# Shaping a helical minibinder against elongation factor P

## The starting interface

The design starts as a 64-residue helical minibinder against bacterial elongation factor P, a translation factor. The structures described here, like the effect of each sequence change, are inferred from computation rather than measured.

Target: MATTADIRKGFAFEYEGKIYLVIDFQHVKPGKGGAFVRTKLRNLENGNIVDMTFDSGKSLNEIRLERIPFQFLYKDGEEYVFMNNETYEQISVGVDILQEKKFYLKENMDVTLLFAGERVIDIDLPIFVELEIVETEPGLRGNTVSGGSKPAVCDTGLKVTVPLFLNVGDKIRIDTRTGEYVERVQ

Starting binder: DREELIQELKYAIKSFVIFLKRGIEQFKKNPEKLENEKILEGFLDAVEPEIRRIERLIKKIEEQ

Modelled complex:
């Protein structure tokens, strides 16, 4: 049974049907009145930050957070199928959880799935991924005079702005945190 | 359209080869996993959809 005494940065708990992660906290013992804990929380379902105060000793429904290595296998309709790297068990994660992160998924890619209990609530992508350009205007040979750029579409469907010298078939490194082109690879 | 199917087939085959090489290497490093029925079942369950994808692409190309 967890209580406010168990609050630390990284502690997760369910409260009023939502899952919260403790970002910061402060135990307070006033001269009069009961002790309490001020918390700064992140709602893990929507990313919002809220402040809450709990009486010291209040029971908290602790939620176990686990980060588990998986690899991406394939897309099946609106579901993305991943396999646990240790047990080979498969799970499906919907596009409603992945959202825009689906555009960075290449088959066989290692990812980390964030579980709250038995539910997948998020995915941690590698910081960089290598994607292939499948659509863009033909590049100008050696010309970057104006510092120009052009739109491109990657094999995953990711839309990205790239330098003019890149062509269809080029492999590029993408920063998954920003969605931006980093460099040509090969 | 035929050229696009050929590129999809190349991708599917390359992806499957990577998956198989990685799986084989894991079993070589950890041969005790071959005795675990759940691990073997999971591996085989991941193999079958890839075979079906490749067969489907070949059929579509042959119909072009």
């Amino acid at each position: 049974m967890a209580t406010t005494a168990d609050i630390r940065k990284g502690f997760a708990f369910e409260y009023e049907g939502k899952i919260y992660l403790v970002i910061d906290f402060q135990h307070v013992k006033p001269g009069k009145g009961g002790a309490f804990v001020r918390t700064k929380l992140r709602n893990l379902e929507n990313g919002n930050i809220v402040d809450m105060t709990f009486d010291s000793g209040k029971s908290l429904n602790e939620i176990r957070l686990e980060r588990i290595p998986f690899q991406f296998l394939y897309k099946d309709g609106e579901e993305y199928v991943f396999m646990n790297n240790e047990t080979y068990e498969q799970i499906s994660v919907g596009v409603d959880i992945l959202q825009e992160k689906k555009f960075y998924l290449k088959e066989n890619m290692d990812v980390t799935l964030l579980f709250a209990g038995e539910r997948v609530i998020d995915i941690d992508l590698p910081i960089f991924v290598e994607l292939e350009i499948v659509e863009t205007e033909p590049g100008l040979r050696g010309n970057t005079v104006s510092g120009g750029s052009k739109p491109a579409v990657c094999d995953t469907g990711l839309k990205v702005t790239v330098p003019l010298f890149l062509n269809v078939g080029d492999k590029i490194r993408i920063d998954t945190r920003t969605g931006e082109y980093v460099e040509r690879v090969q | 359209d035929r050229e696009e199917l050929i590129q999809e087939l190349k991708y599917a085959i390359k992806s499957f080869v990577i998956f198989l090489k990685r799986g084989i290497e894991q079993f070589k490093k950890n041969p005790e996993k071959l005795e675990n029925e759940k691990i073997l079942e999971g591996f085989l369950d991941a193999v079958e959809p890839e075979i079906r994808r490749i067969e489907r692409l070949i059929k579509k190309i042959e119909e072009q």

Every residue named below with a number up to 64 is the binder's, and every higher number is the target's.

Binder helices 1 and 3 lie across the target's strands and loops. On helix 1, Tyr11 rests on Glu107, Ser15 hydrogen-bonds to Glu107 and Asn108, and Ile18 lies against Asn108. Phe19 covers Leu73 and Met83, while Arg22 bonds to the Asn108 backbone and forms a salt bridge with Asp110. On helix 3, Ile39 meets Thr87 and Tyr88, Phe43 meets Tyr88, and Pro49 meets Tyr74. Both Glu50 and Arg53 are near Glu107, the arginine forming a salt bridge.

Each variant is built on, and compared with, the best design so far, called the incumbent.

## The surface from Leu73 to Tyr88

What does I39V/E50Y do to the starting design?

Result: It is predicted to improve binding and becomes the incumbent. Val39 keeps the contacts with Thr87 and Tyr88. Tyr50 only grazes Leu73, Glu107 and Asn108, but it removes a negative charge from beside Glu107, a plausible source of the gain. Arg22 also reaches Gln71, and Phe27 reaches Tyr88.

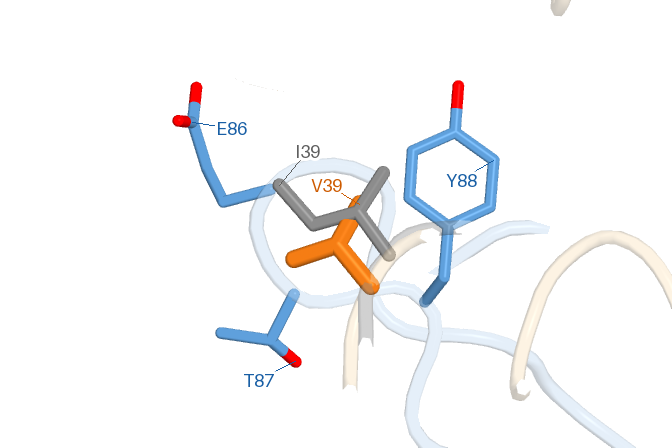
I39V beside target Glu86, Thr87 and Tyr88, with the old side chain gray, the new one orange and target residues blue. Dashes in these pictures mark polar contacts in a single prediction; some don't hold up in repeat predictions, and the text doesn't count them.

How does K21E/A46V fare?

Result: Computed binding goes up, and both mutations are kept. Position 21 has no lasting target contact in either form. Ala46 hardly reached Leu73, Met83 and Gln90, whereas Val46 sits against them, probably filling a largely nonpolar gap. The gain comes despite lost contacts from Ser15 to Asn108, Phe19 to Leu73 and Arg22 to Gln71.

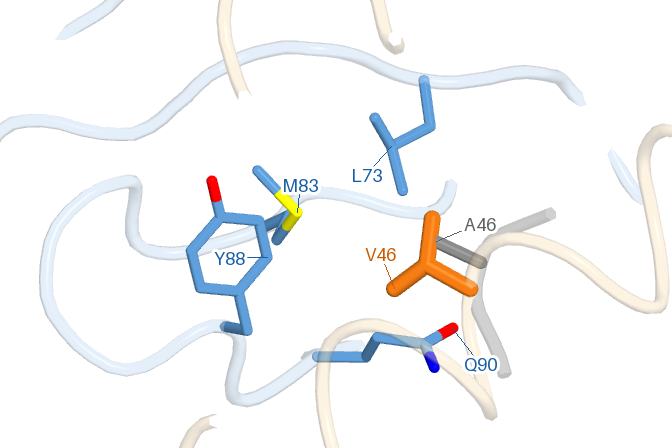
A46V with target Leu73, Met83, Tyr88 and Gln90.

What follows from V39Y/Y50L?

Result: This variant is far less likely to bind, by the model, and is dropped. Tyr39 touches Glu86 as well as Tyr88, and Leu50 settles on Tyr74. However, Lys33 on helix 2 loses its salt bridge to Glu86, suggesting that the bulky ring disturbs the fit at this loop.

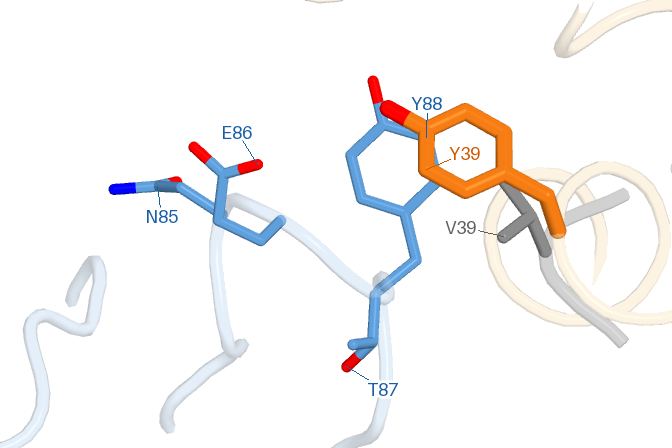
V39Y with target Asn85, Glu86, Thr87 and Tyr88.

What is the effect of F27M/Y50F?

Result: The pair is predicted to be harmful, so the incumbent stays. Met27 lies more fully on Tyr88 than Phe27 did, and Phe50, like the tyrosine, only brushes the target. Ser15 and Phe19 regain their lost contacts, so the contacts do not explain the decline.

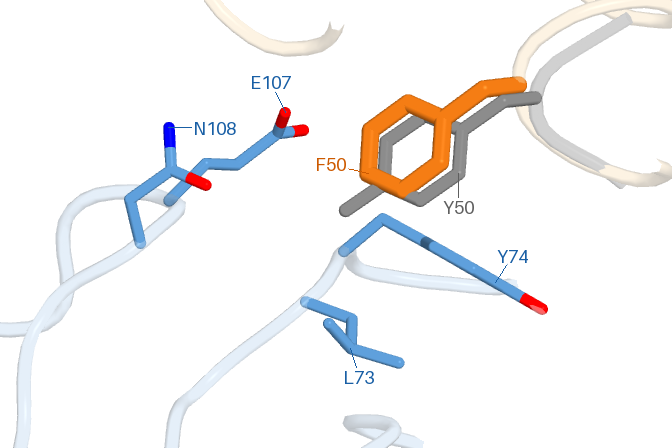
Y50F with target Leu73, Tyr74, Glu107 and Asn108.

## The Glu107 to Asp110 patch and the Tyr88 loop

How does the incumbent respond to R22Y/D45E?

Result: Computed binding falls sharply, and the variant is discarded. No reliable bound arrangement emerges, so new contacts cannot be read. Tyrosine cannot reproduce the Arg22 salt bridge to Asp110, which may matter more than lengthening Asp45, a residue that only skimmed Gln90.

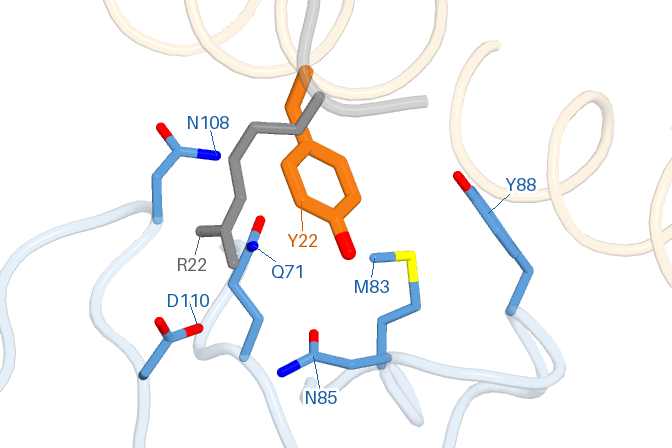
R22Y with target Gln71, Met83, Asn85, Tyr88, Asn108 and Asp110.

What happens with Y11K/S15E?

Result: It is predicted to impair binding severely and is not kept. Lys11 forms a salt bridge with Glu107, but Glu15 puts a like charge beside that same residue and gives up the serine's hydrogen bonds. The Arg53 bridge and the Val46 contact with Leu73 also vanish. Repulsion probably outweighs the new pairing.

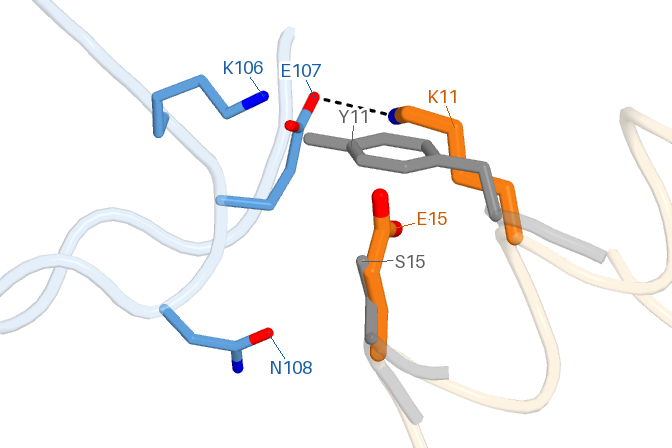
S15E and Y11K with target Lys106, Glu107 and Asn108.

Where does V39A/D45L leave the design?

Result: Computed binding goes down, and the incumbent remains. Ala39 still touches Tyr88, and Leu45 reaches Gln90 no better than aspartate did. Alanine may bury too little surface, or leucine may leave a greasy group exposed. The pair cannot separate these possibilities.

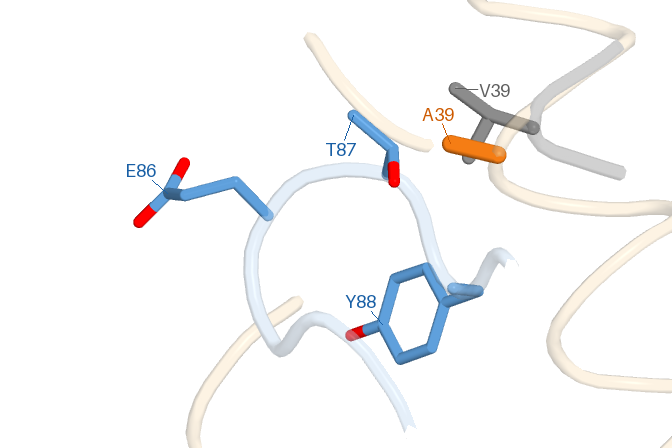
V39A with target Glu86, Thr87 and Tyr88.

What does Y11F/G23R/K38T do?

Result: The trio is predicted to be very harmful and is set aside. Where Gly23 scarcely met Tyr88, Arg23 hydrogen-bonds to Gln71 and Tyr88 and presses on Met83 and Tyr88. Phe11 leaves Glu107, and position 38 stays marginal at Thr87. The added contacts do not account for the loss, though a long charged side chain could be costly in a space that held glycine.

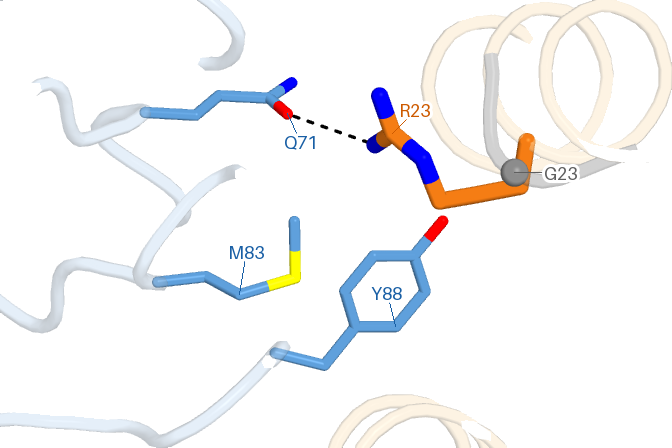
G23R with target Gln71, Met83 and Tyr88.

How does Y11E/R22K compare?

Result: By the model it is less likely to bind, and it is dropped. Lys22 preserves arginine's links to Asn108 and Asp110 and also touches Gln71. Glu11 loses the tyrosine's contact with Glu107 and adds negative charge near an acidic patch, making it the likelier cause.

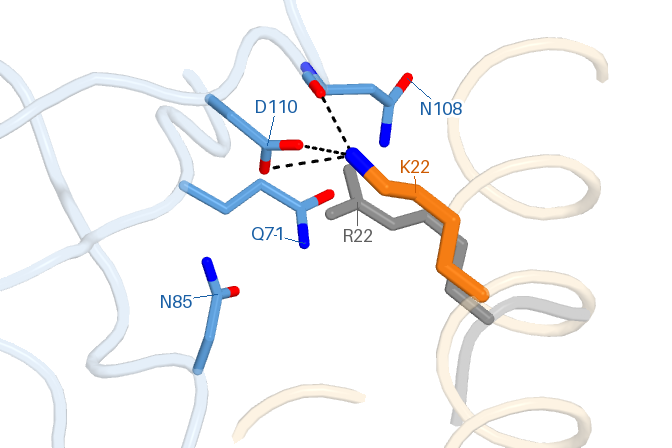
R22K with target Gln71, Asn85, Asn108 and Asp110.

What comes of R22Q/R53P?

Result: Computed binding drops steeply, so neither mutation is kept. The complex has no dependable predicted arrangement. The mutations remove the positive partners of Asp110 and Glu107, and proline, lacking a backbone NH, may also distort helix 3.

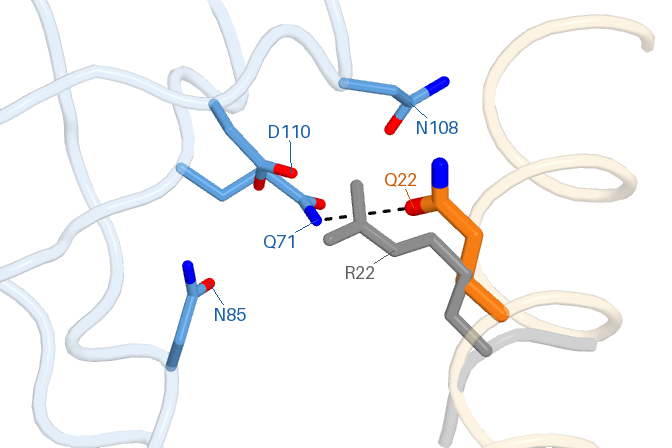
R22Q with target Gln71, Asn85, Asn108 and Asp110.

What is the outcome of I18F/K38R?

Result: The pair is predicted to impair binding and is discarded. Phe18 lies on Asn108 as isoleucine did, and Arg38, like lysine, hardly reaches Thr87. Ser15 regains a hydrogen bond to Asn108, but Arg22 loses its bond to that residue's backbone, perhaps displaced by the larger ring.

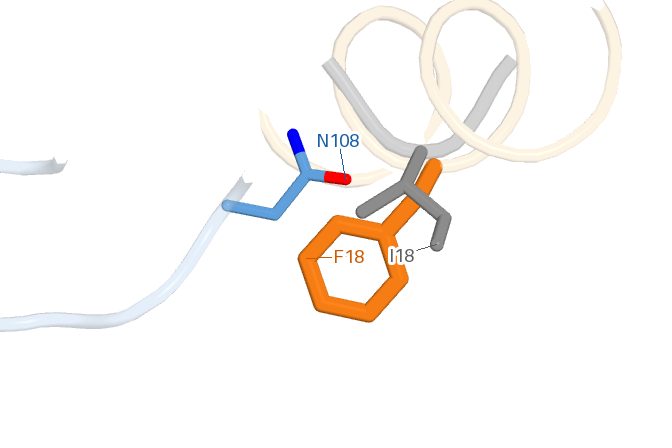
I18F with target Asn108.

How does R22Y/K33R/P49I perform?

Result: The model makes it much less likely to bind, and the incumbent holds. Tyr22 leaves Asn108 and Asp110 for Met83, Asn85 and Tyr88, bonding to the Asn85 backbone. Arg33 keeps the backbone bond to Glu86 but not the salt bridge. Ile49 adds Gln90 to the Tyr74 contact. The new packing apparently fails to repay the lost charge pairs.

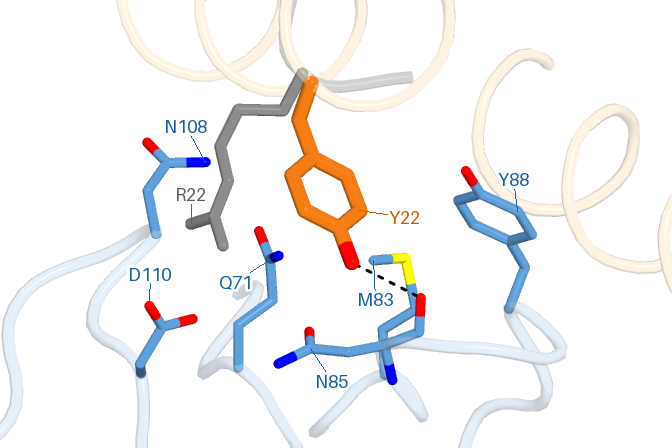
R22Y with target Gln71, Met83, Asn85, Tyr88, Asn108 and Asp110.

## Around Tyr88, Gln90 and Tyr74

What does R22E/G42A/P49L bring?

Result: The combination is predicted to be harmless but no better, so it is not adopted. Glu22 exchanges the Asn108 and Asp110 links for a hydrogen bond to Gln71. Gly42 only skirted Tyr88, while Ala42 meets Tyr88 and Glu89 and makes a backbone hydrogen bond with Gln90. Leu49 moves from Tyr74 to Gln90, and Arg53 picks up Tyr74. Arg22 is therefore not indispensable, possibly because gains along helix 3 offset its loss.

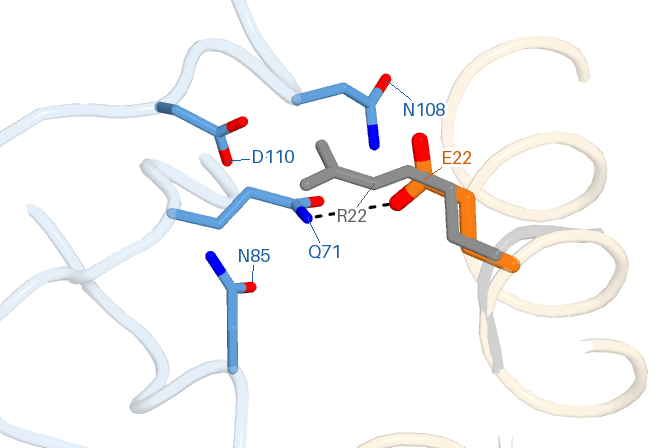
R22E with target Gln71, Asn85, Asn108 and Asp110.

What happens under I18D/Q26M/V39G?

Result: This variant is predicted to be highly harmful and is dropped. No trustworthy binding position is found. Asp18 replaces a nonpolar contact on Asn108 with a charge near the acidic patch, and Gly39 removes the side chain that met Tyr88. Either could be responsible, and a role for Met26, at a previously marginal position, cannot be excluded.

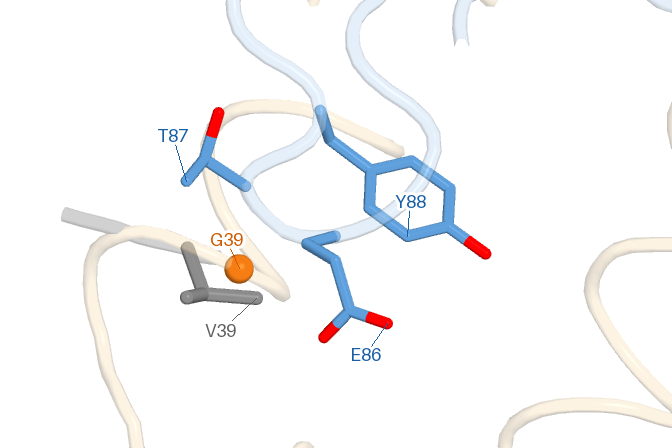
V39G with target Glu86, Thr87 and Tyr88.

How does F19M/G42N/P49A fare?

Result: Computed binding goes up, making this the new incumbent. Asn42 fills the space beside Tyr88 and Glu89 and hydrogen-bonds to the Thr87 backbone. Met19 keeps Met83 but releases Tyr88. Ala49 only grazes Tyr74 and Gln90, while Tyr50 settles on Leu73, Arg53 gains Tyr74 and Ser15 recovers its bond to Asn108. Tyr11 leaves Glu107, and Val46 leaves Leu73. Filling position 42 and removing a helical proline may both help, but neither is tested alone.

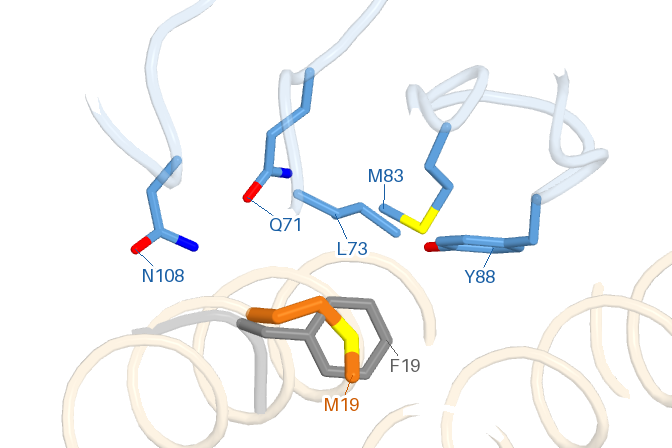
F19M with target Gln71, Leu73, Met83, Tyr88 and Asn108.

What is the effect of Q26D/A49S?

Result: Computed binding is about unchanged, and the incumbent stays. Asp26 hydrogen-bonds to Tyr88 and Ser49 to Gln90, where the earlier residues made only glancing contact. Such bonds may do little more than replace bonds to water.

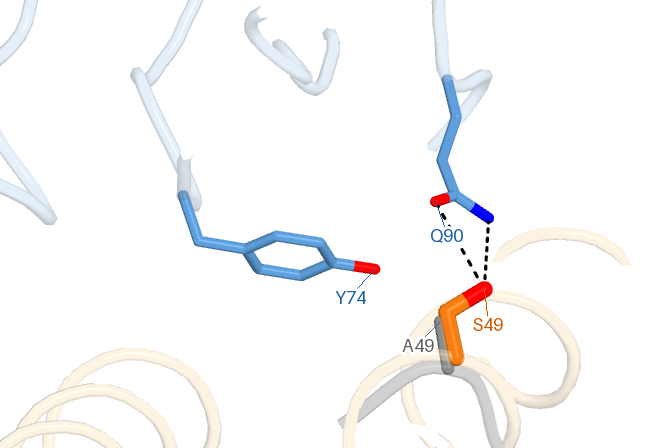
A49S with target Tyr74 and Gln90.

What does K33P/Y50M do?

Result: The pair is predicted to be harmless, without enough benefit to be kept. Met50 covers Leu73 and Tyr74 as tyrosine did, so a ring seems unnecessary. Pro33 loses the hydrogen bond and salt bridge to Glu86, while Gln26 gains a bond to the Asn85 backbone. The Lys33 links thus appear dispensable here.

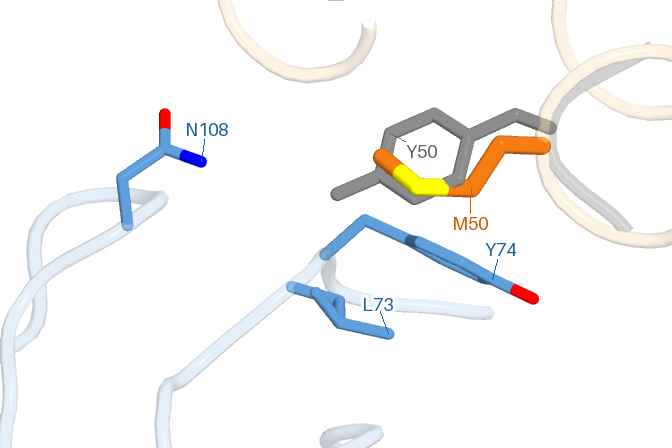
Y50M with target Leu73, Tyr74 and Asn108.

How does K38R/A49S compare?

Result: By the model it is about as likely to bind, and it is not adopted. Neither lysine nor arginine at 38 holds a target contact. Ser49, like alanine, only brushes Tyr74 and Gln90, so its earlier hydrogen bond does not recur.

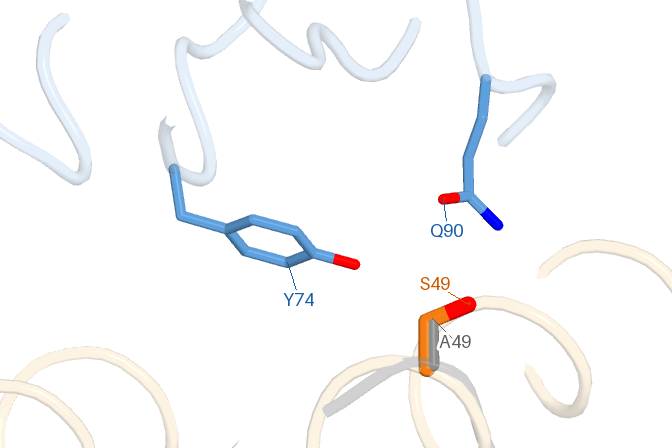
A49S with target Tyr74 and Gln90.

## What this target wants

The best design overall carries F19M/K21E/I39V/G42N/A46V/P49A/E50Y. It is predicted to bind far better than the start, with a confidently modelled interface.

Final binder: DREELIQELKYAIKSFVIMLERGIEQFKKNPEKLENEKVLENFLDVVEAYIRRIERLIKKIEEQ

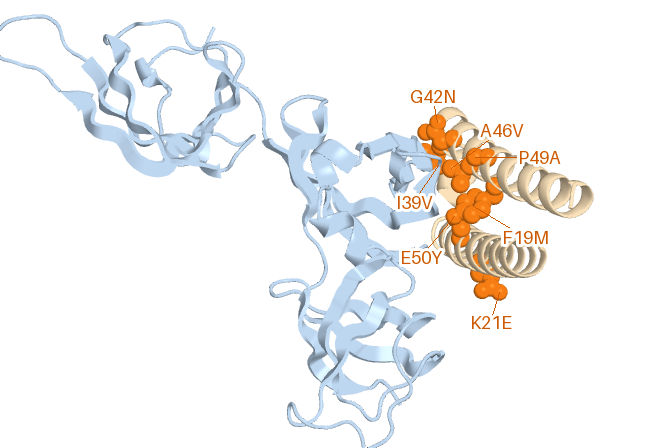
The final complex, with the target pale blue, the binder pale orange and side chains that differ from the start as orange spheres.

The predictions favor nonpolar side chains of fitted size across the target's strands. Binder Phe27, Val39 and Phe43 gather around Tyr88, Met19 and Val46 cover Met83, and tyrosine or methionine at 50 lies over Leu73 and Tyr74. They also favor a compact side chain over glycine at 42, where asparagine can bond to the Thr87 backbone. Alanine or serine suffices at 49.

At the acidic patch, they favor a small hydrogen-bonding serine at 15, isoleucine at 18 against Asn108, and positive charges at 22 and 53 facing Asp110 and Glu107. The Arg22 bridge can be given up in at least one setting, as can the Lys33 bridge to Glu86.

Because every mutation comes with others, the cautions are inferences. The predictions argue against acidic residues close to Glu107, tyrosine at 22, arginine at 23, proline at 53, and either a large ring or a very small residue at 39. Extra contacts alone are no guarantee of better predicted binding.